Scientist: An isoleucine on a target helix lies at the heart of this site, touched by two helices of a 63-residue minibinder. The target is a polyketide cyclase/dehydrase from Lentilactobacillus otakiensis, possibly one domain of it.

Target sequence: MKNQIFINFIDVHANVQNVRKVIANPGELLKWVPEISSIDSDQSLFTVHRAKGALNHFETIQVENKGDKIIYRSTKGRLEYDLEFQIESGDSLTQVMETLFVDTEHTKIPIKLLAPIAKHAFSENLSNLGRIIESQTVK

Starting binder: MLEELLAAFRNAEKEVDSVSLEIVRMYFEIFENVYRRYFRDDPEGRRLYLRLKRKLEEKLRRS

Backbone model:
């Protein structure tokens, strides 16, 4: 069973379809997650490499797209997790809630100690996502 | 929210003697990165980082 570890939020000044489109494609992670050095895709499976200092130097991501909810299912890294994006249209903006889930009973990582570090890193990346999308839509 | 990151340094230091060498090596990488990104110019952060680093290095040396 996976437990909720943290929640992050942003507002993105772009239409909801554009926000969903970017999040649904893990290949876009290269644009908004600066520590990612490469992403290789094979059909629906994405292999992600990160720079030194990251918790997962290597992982594979599968995406489950449920429309308003998009889930990255990460395996094969030091930390296995689900990263859930809940994406809702608000008044003239899009609201994104990002939630990390981890199977705390089977993880070998001290996730409760590392959670603040992960939360902050994911929040910075989420902020980058918003900026990238907004820069693409304001021309 | 940097206070939560500083608390992580303190908490990691308390656990060094009870965690595996694999975790010690991971702490070394992660906390060096956190220090470099957020606390280079913070005397409290520098003190906590150097204290943790010393303890991690001693445990690695004994293995």
């Amino acid at each position: 069973m996976k437990n909720q570890i943290f929640i992050n939020f942003i507002d993105v000044h772009a239409n909801v379809q554009n926000v969903r489109k970017v999040i649904a494609n893990p290949g876009e992670l290269l644009k908004w997650v600066p520590e990612i050095s490469s992403i290789d895709s094979d059909q629906s499976l994405f292999t992600v490499h990160r720079a030194k200092g990251a918790l997962n130097h290597f992982e594979t991501i599968q995406v489950e797209n449920k429309g308003d909810k998009i889930i990255y299912r990460s395996t094969k890294g030091r930390l296995e997790y689900d990263l859930e994006f809940q994406i809702e249209s608000g008044d003239s903006l899009t609201q994104v809630m990002e939630t990390l889930f981890v199977d705390t009973e089977h993880t070998k990582i001290p996730i409760k100690l590392l959670a603040p570090i992960a939360k902050h890193a994911f929040s910075e990346n989420l902020s980058n996502l918003g900026r990238i999308i907004e820069s693409q839509t304001v021309k | 929210m940097l206070e939560e990151l500083l608390a992580a340094f303190r908490n990691a230091e308390k656990e060094v003697d009870s965690v595996s060498l694999e975790i010690v090596r991971m702490y070394f990488e992660i906390f060096e990165n956190v220090y470099r990104r957020y606390f280079r110019d913070d005397p409290e952060g520098r003190r906590l980082y150097l204290r943790l680093k010393r303890k991690l290095e001693e445990k690695l040396r004994r293995s």

Colleague: That is target I117, in a hydrophobic patch with P110, L113, L114 and P116. All structures and effects on binding here are a prediction model's best guesses, not measurements.

Scientist: Do the binder mutations E4→I and F31→L push affinity up or down?

Colleague: Far down, by prediction. Binder E4 only grazes target P116, whereas F31 rests against target L113, L114 and I117. The mutant has no reliable pose. Leucine may underfill the ring's space, though either mutation could be responsible.

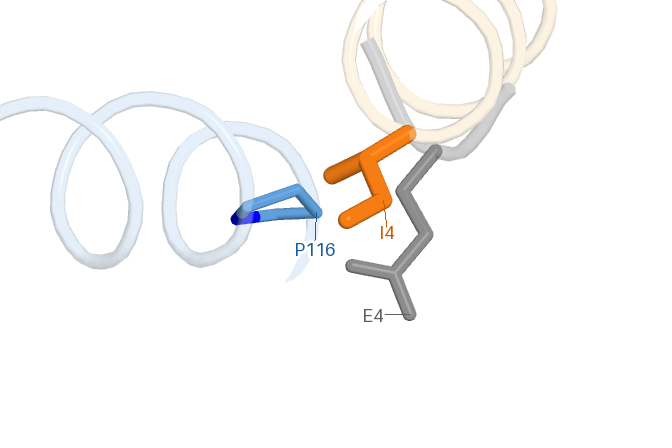
E4→I overlaid on the parent's pose near target P116, with the old side chain gray, the new one orange and target residues blue. Throughout, dashed lines are the polar contacts of just the one model drawn; a bond that most other predictions lack is treated as absent in the text.

Scientist: What do L5→I and M26→I mean for target engagement?

Colleague: Stronger predicted engagement, so this becomes the parent sequence. On the binder's first helix, I5 keeps target P116, I117 and H120. On its second, I26 keeps target R78 but gives up L55, I109, P110 and L114. Binder E4 settles against target P116, while binder A8 loses target I117 and binder I30 loses target L114. These contacts don't explain the gain.

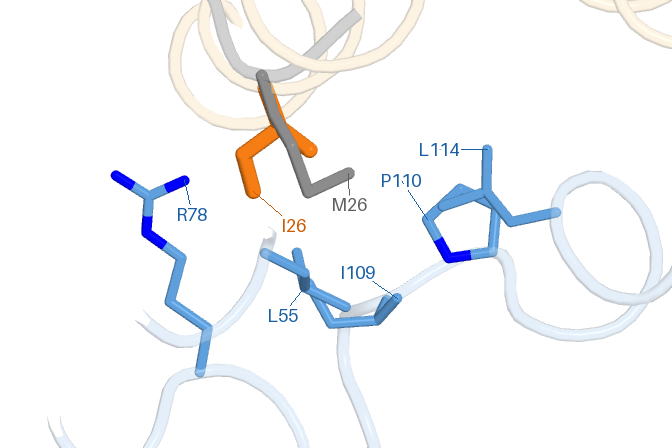
M26→I with target L55, R78, I109, P110 and L114.

Scientist: After E4→K and I5→R, does the binder attach better?

Colleague: No, it is predicted to attach far less well. The parent sequence covers target P116, I117 and H120 from these positions, and the mutant cannot be placed with confidence. Positive charges probably suit that largely nonpolar surface poorly.

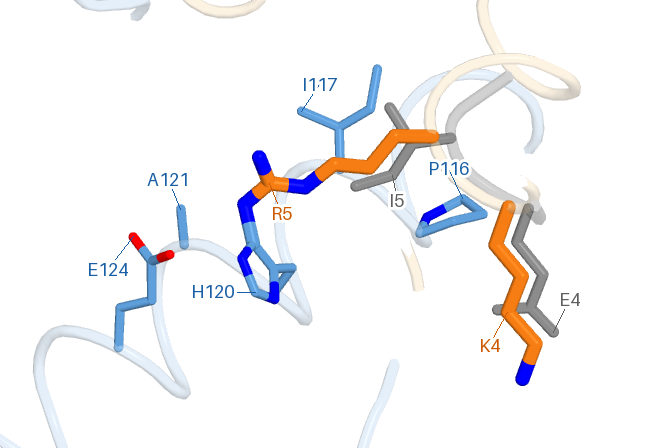
I5→R and E4→K with target P116, I117 and H120.

Scientist: Is the mutant with E4→W and I23→E worse at binding than the parent sequence?

Colleague: Yes, far worse in the model. Binder E4 lies against target P116 and binder I23 against target P110, but no dependable pose emerges for their replacements. The bulky indole, a carboxylate beside proline, or both could be the cause.

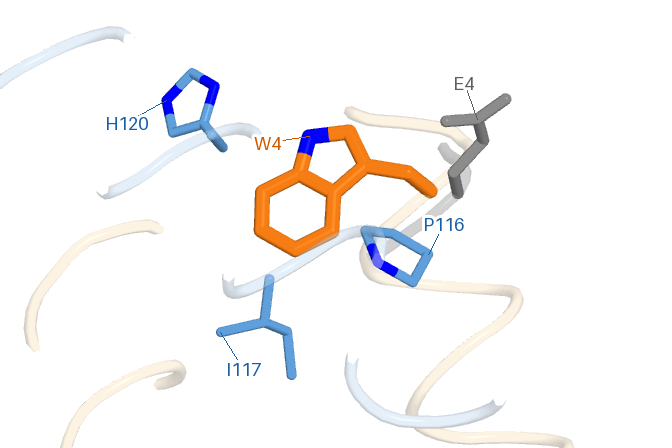
E4→W overlaid on the parent's pose near target P116, I117 and H120.

Scientist: How would you describe the impact of L2→M and I30→F?

Colleague: Strongly negative, as computed. Binder M2 firms up a marginal contact with target H120, and F30 keeps target I117 while trading L55 for L114. Binder Y27 and F31 lose target L113, and binder E29 loses its hydrogen bond to target H57. The larger ring may displace the second helix.

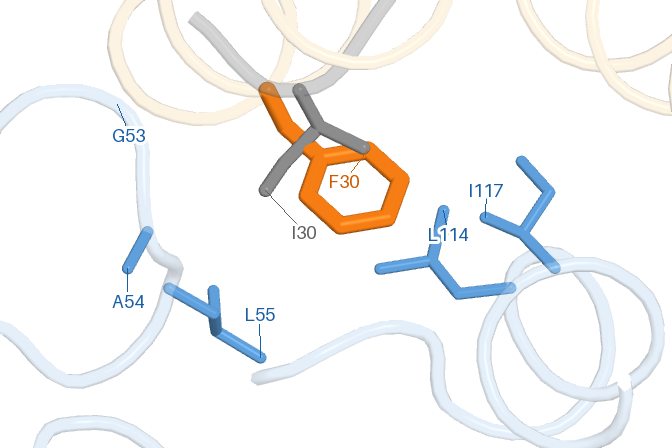
I30→F with target L55, L114 and I117.

Scientist: Do Y27→V and V34→F move affinity up or down?

Colleague: Down, the model suggests. The smaller V27 keeps target P110 but misses L113, while F34 adds target H120 to I117. Despite some new packing elsewhere, binder E29 loses its bond to target H57, and binder R37 its salt bridge to target E124. The added packing apparently doesn't repay the losses.

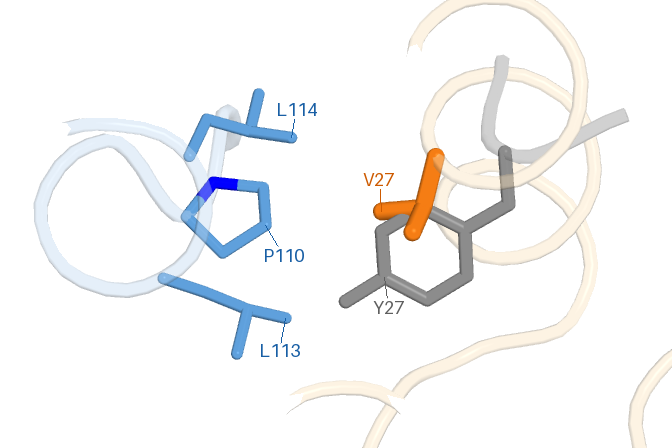
Y27→V with target P110, L113 and L114.

Scientist: Predict the consequence of E29→S and V34→F for engagement.

Colleague: Much weaker engagement is expected. Binder E29 normally bonds to target H57 and pairs with target R78, while V34 touches target I117. No trustworthy pose remains. Serine lacks glutamate's reach and charge, but V34→F also appears in the previous mutant and may share the blame.

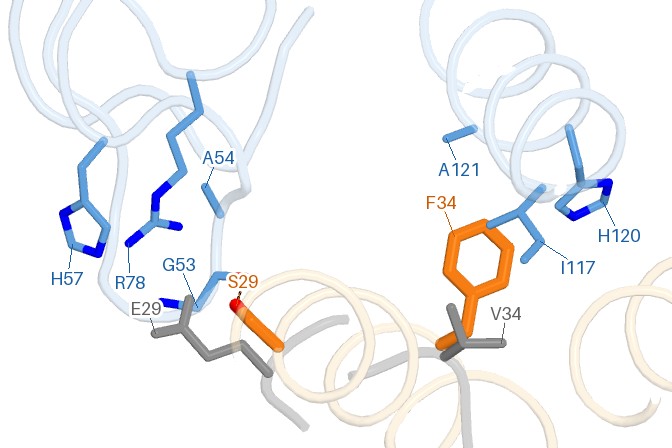
E29→S and V34→F with target H57, R78, I117 and H120.

Scientist: With Y27→E and E29→A, is attachment better than before?

Colleague: No, predicted attachment is far poorer. A charge replaces the ring lying on target P110 and L113, and alanine cannot make the polar links to target H57 and R78. Either could matter, and the mutant's placement is too uncertain to say more.

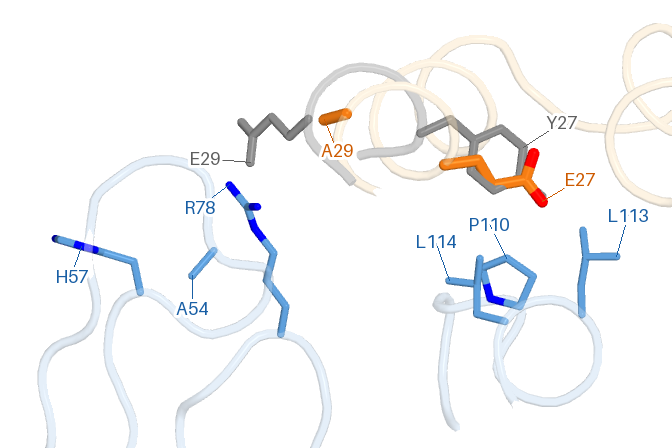
Y27→E and E29→A with target H57, R78, P110 and L113.

Scientist: Does the mutant with N11→M and I30→T bind worse than the parent sequence?

Colleague: Yes, far worse by prediction. M11 touches target L113 as asparagine does. T30, however, loses target L55 and only brushes L114 and I117, while the binder's links to target H57 and G53 disappear. I suspect threonine is too small and polar here.

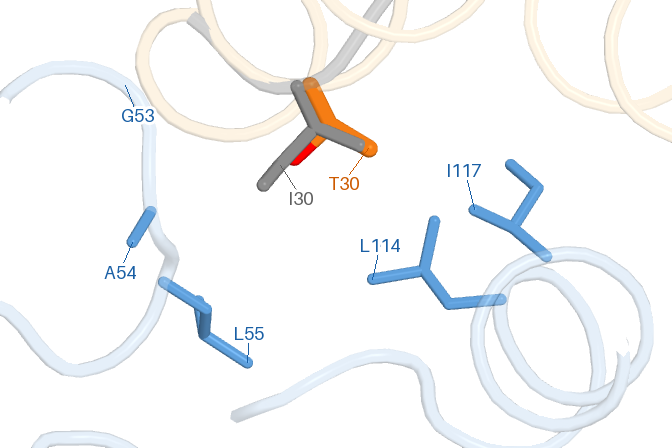
I30→T with target G53, L55, L114 and I117.

Scientist: What impact do F31→M and N33→R have on binding?

Colleague: A very negative one, as modelled. In the parent sequence, F31 covers target L113, L114 and I117, and N33 lies against target G53. The mutant finds no convincing pose. Methionine may be a poor substitute for a flat ring, or arginine may crowd the target loop.

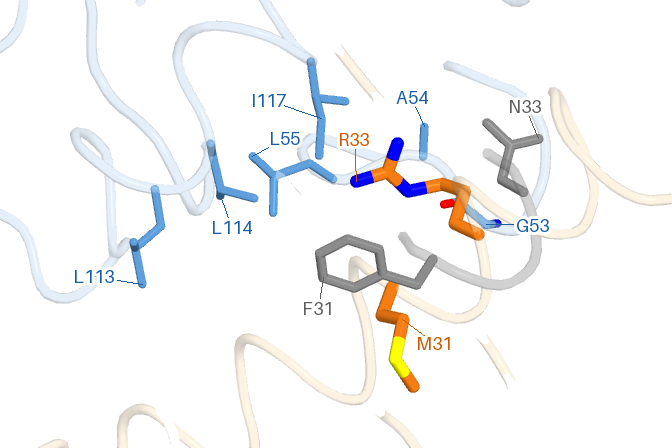
F31→M and N33→R with target G53, L113, L114 and I117.

Scientist: Which way do E4→Y and R37→S push affinity?

Colleague: Down, according to the prediction. Y4 still touches target P116, but S37 has no lasting contact where arginine pairs with target E124. The lost salt bridge is a plausible cause, though it isn't isolated.

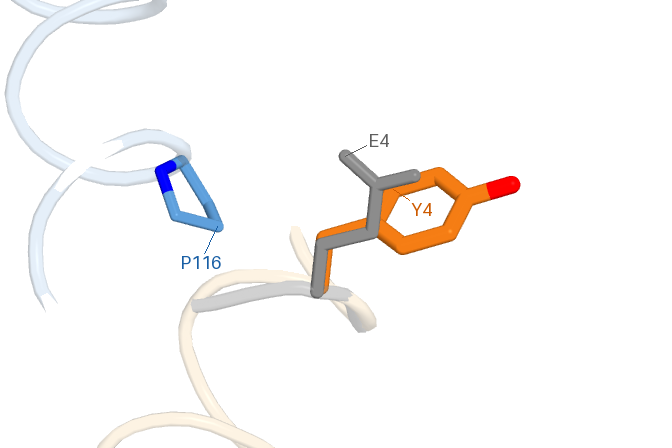
E4→Y with target P116.

Scientist: What follows for engagement from I5→E and Y38→E?

Colleague: Weaker predicted engagement. E5 still meets target P116, I117 and H120, but brings a charge to them. Binder Y38 leans on target H120 and E124 and hydrogen-bonds to the latter, whereas E38 sets one negative charge near another, which probably repels.

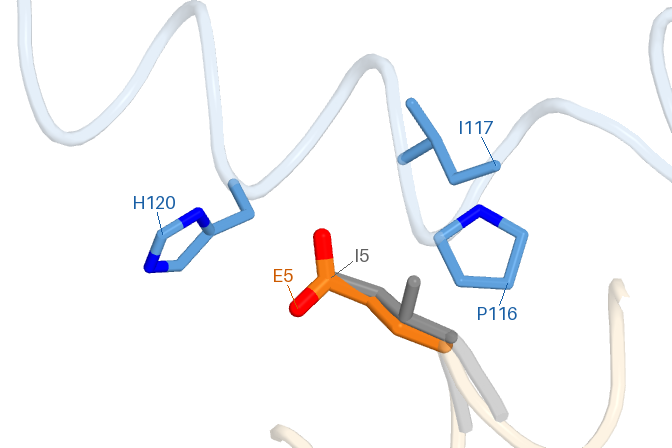
I5→E with target P116, I117 and H120.

Scientist: Does the binder attach better after I5→Y and E22→I?

Colleague: No, much less well in the model. Y5 gains a hydrogen bond to target H120 but leaves P116, and position 22 loses its faint touch on target K108. Binder N33 also loses target G53, and binder Y38 its packing against target E124. Tyrosine may be too bulky for the helices to seat as before.

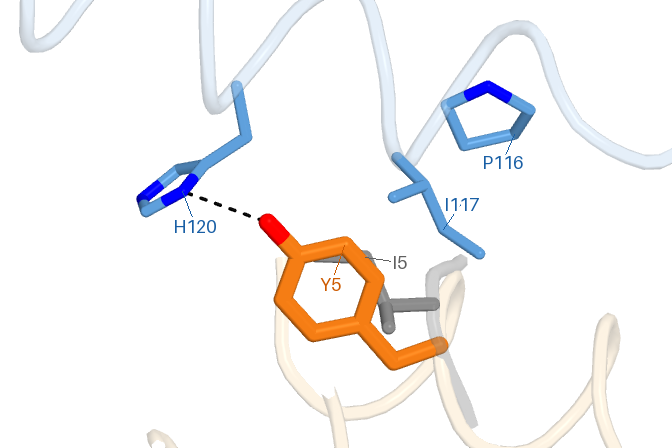
I5→Y with target P116, I117 and H120.

Scientist: Is the mutant with E4→A and Y27→F a worse binder than the parent sequence?

Colleague: No, it's predicted to be better, and it becomes the parent sequence. A4 keeps target P116, and F27 keeps target P110 and L113. Binder I23 gains target I109, while binder F31 loses target L113. Shedding a charge and a hydroxyl may suit these nonpolar surfaces, but neither mutation can claim the gain alone.

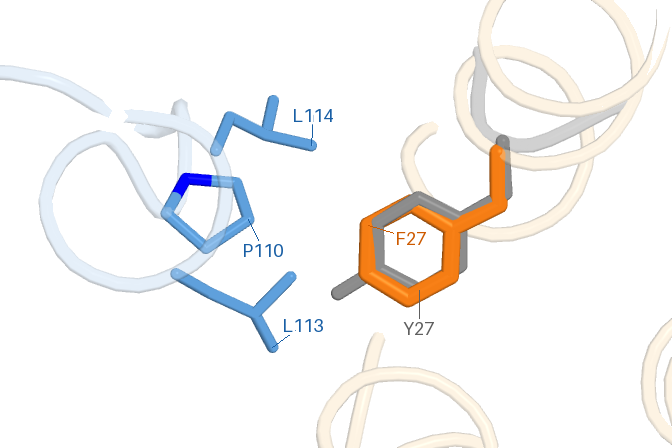
Y27→F with target P110, L113 and L114.

Scientist: How would you describe the impact of A7→N and E15→M?

Colleague: Negligible, as computed, so neither is kept. Binder position 7 has no stable contact either way. M15 adds target P110 to the existing contact with L113, without evident benefit.

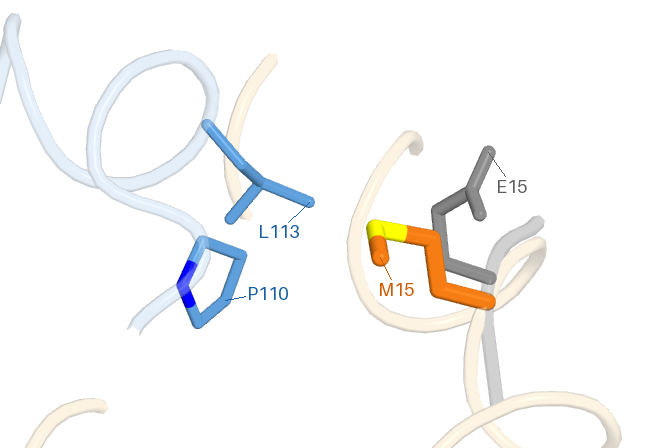
E15→M with target P110 and L113.

Scientist: Do A4→M and I23→S send affinity up or down?

Colleague: Predicted affinity goes far down. M4 leaves target P116 for K119 and H120, and S23 keeps target P110 but loses I109. Binder N11 and A12 come off target L113, and binder I26 moves from target R78 to I109 and P110. That suggests a shift of both helices, perhaps from extra bulk at one position and too little at the other.

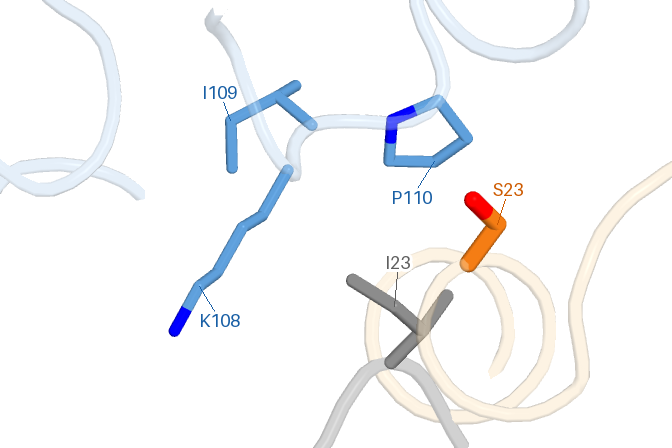
I23→S with target K108, I109 and P110.

Scientist: Predict the consequence of R40→K and L50→E for engagement.

Colleague: No real change is expected, and the parent sequence stays. Binder position 40 is in a loop and 50 is in the third helix. Neither holds a target contact before or after, which probably explains the tolerance.

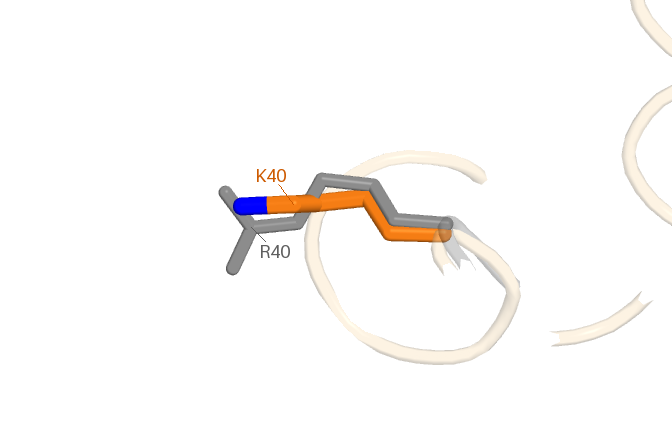
R40→K, with no target residue near enough to draw.

Scientist: After F27→T and N33→K, does the binder attach better?

Colleague: No, far less well by prediction. The ring against target P110 and L113 is gone, and a long cation replaces the amide beside target G53. With no reliable pose, both remain suspects.

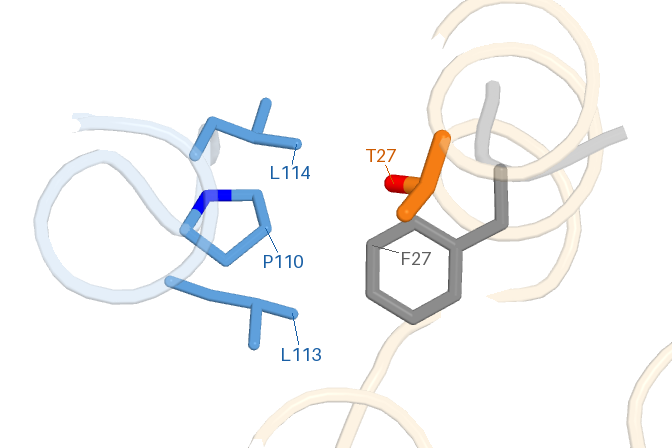
F27→T with target P110, L113 and L114.

Scientist: Is the mutant with F31→K and R37→K worse than the parent sequence?

Colleague: Yes, its modelled binding is far worse. Binder F31 covers target L114 and I117, and R37 pairs with target E124, but the mutant's pose is uncertain. Lysine preserves the charge at 37, so I suspect the new charge at 31 more, without proof.

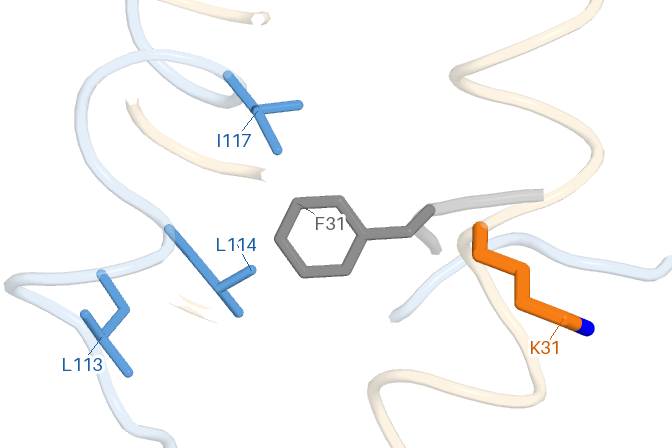
F31→K with target L113, L114 and I117.

Scientist: Which design comes out best overall?

Colleague: The one carrying E4→A, L5→I, M26→I and Y27→F. Its interface is confidently modelled, and it is predicted to bind far better than the start.

Final binder: MLEAILAAFRNAEKEVDSVSLEIVRIFFEIFENVYRRYFRDDPEGRRLYLRLKRKLEEKLRRS

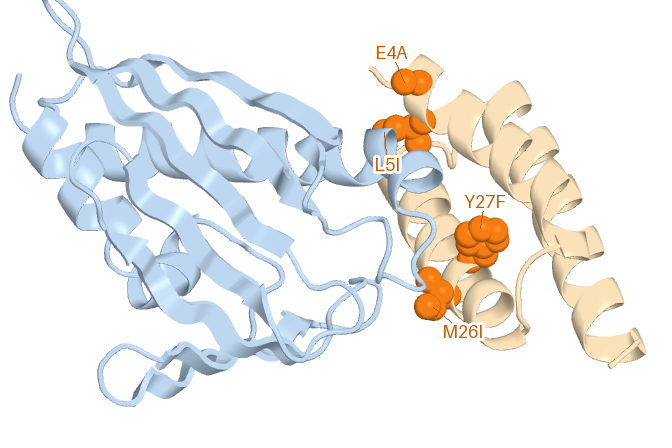
The final complex, with the target pale blue, the binder pale orange and side chains that differ from the start as orange spheres.

Scientist: What does this target want from a binder?

Colleague: The predictions favor a closely fitted nonpolar center. On the binder's first helix, small A4 and branched I5 cover target P116, with I5 reaching I117 and H120. On the second, aromatic F27 and F31 and aliphatic I23, I30 and V34 cover target L55 and the patch from I109 to I117.

Around that center, they favor matched polar partners: acidic E29 for target H57 and R78, compact N33 beside target G53, and basic R37 and hydrogen-bonding Y38 for target E124.

The mutations come in pairs, so lessons about single positions are inferences. Still, the predictions argue against charge at binder positions 5, 23, 27 and 31, losing the rings at 27 and 31, adding rings at 5, 30 or 34, small polar residues at 23 or 30, and an acid facing target E124.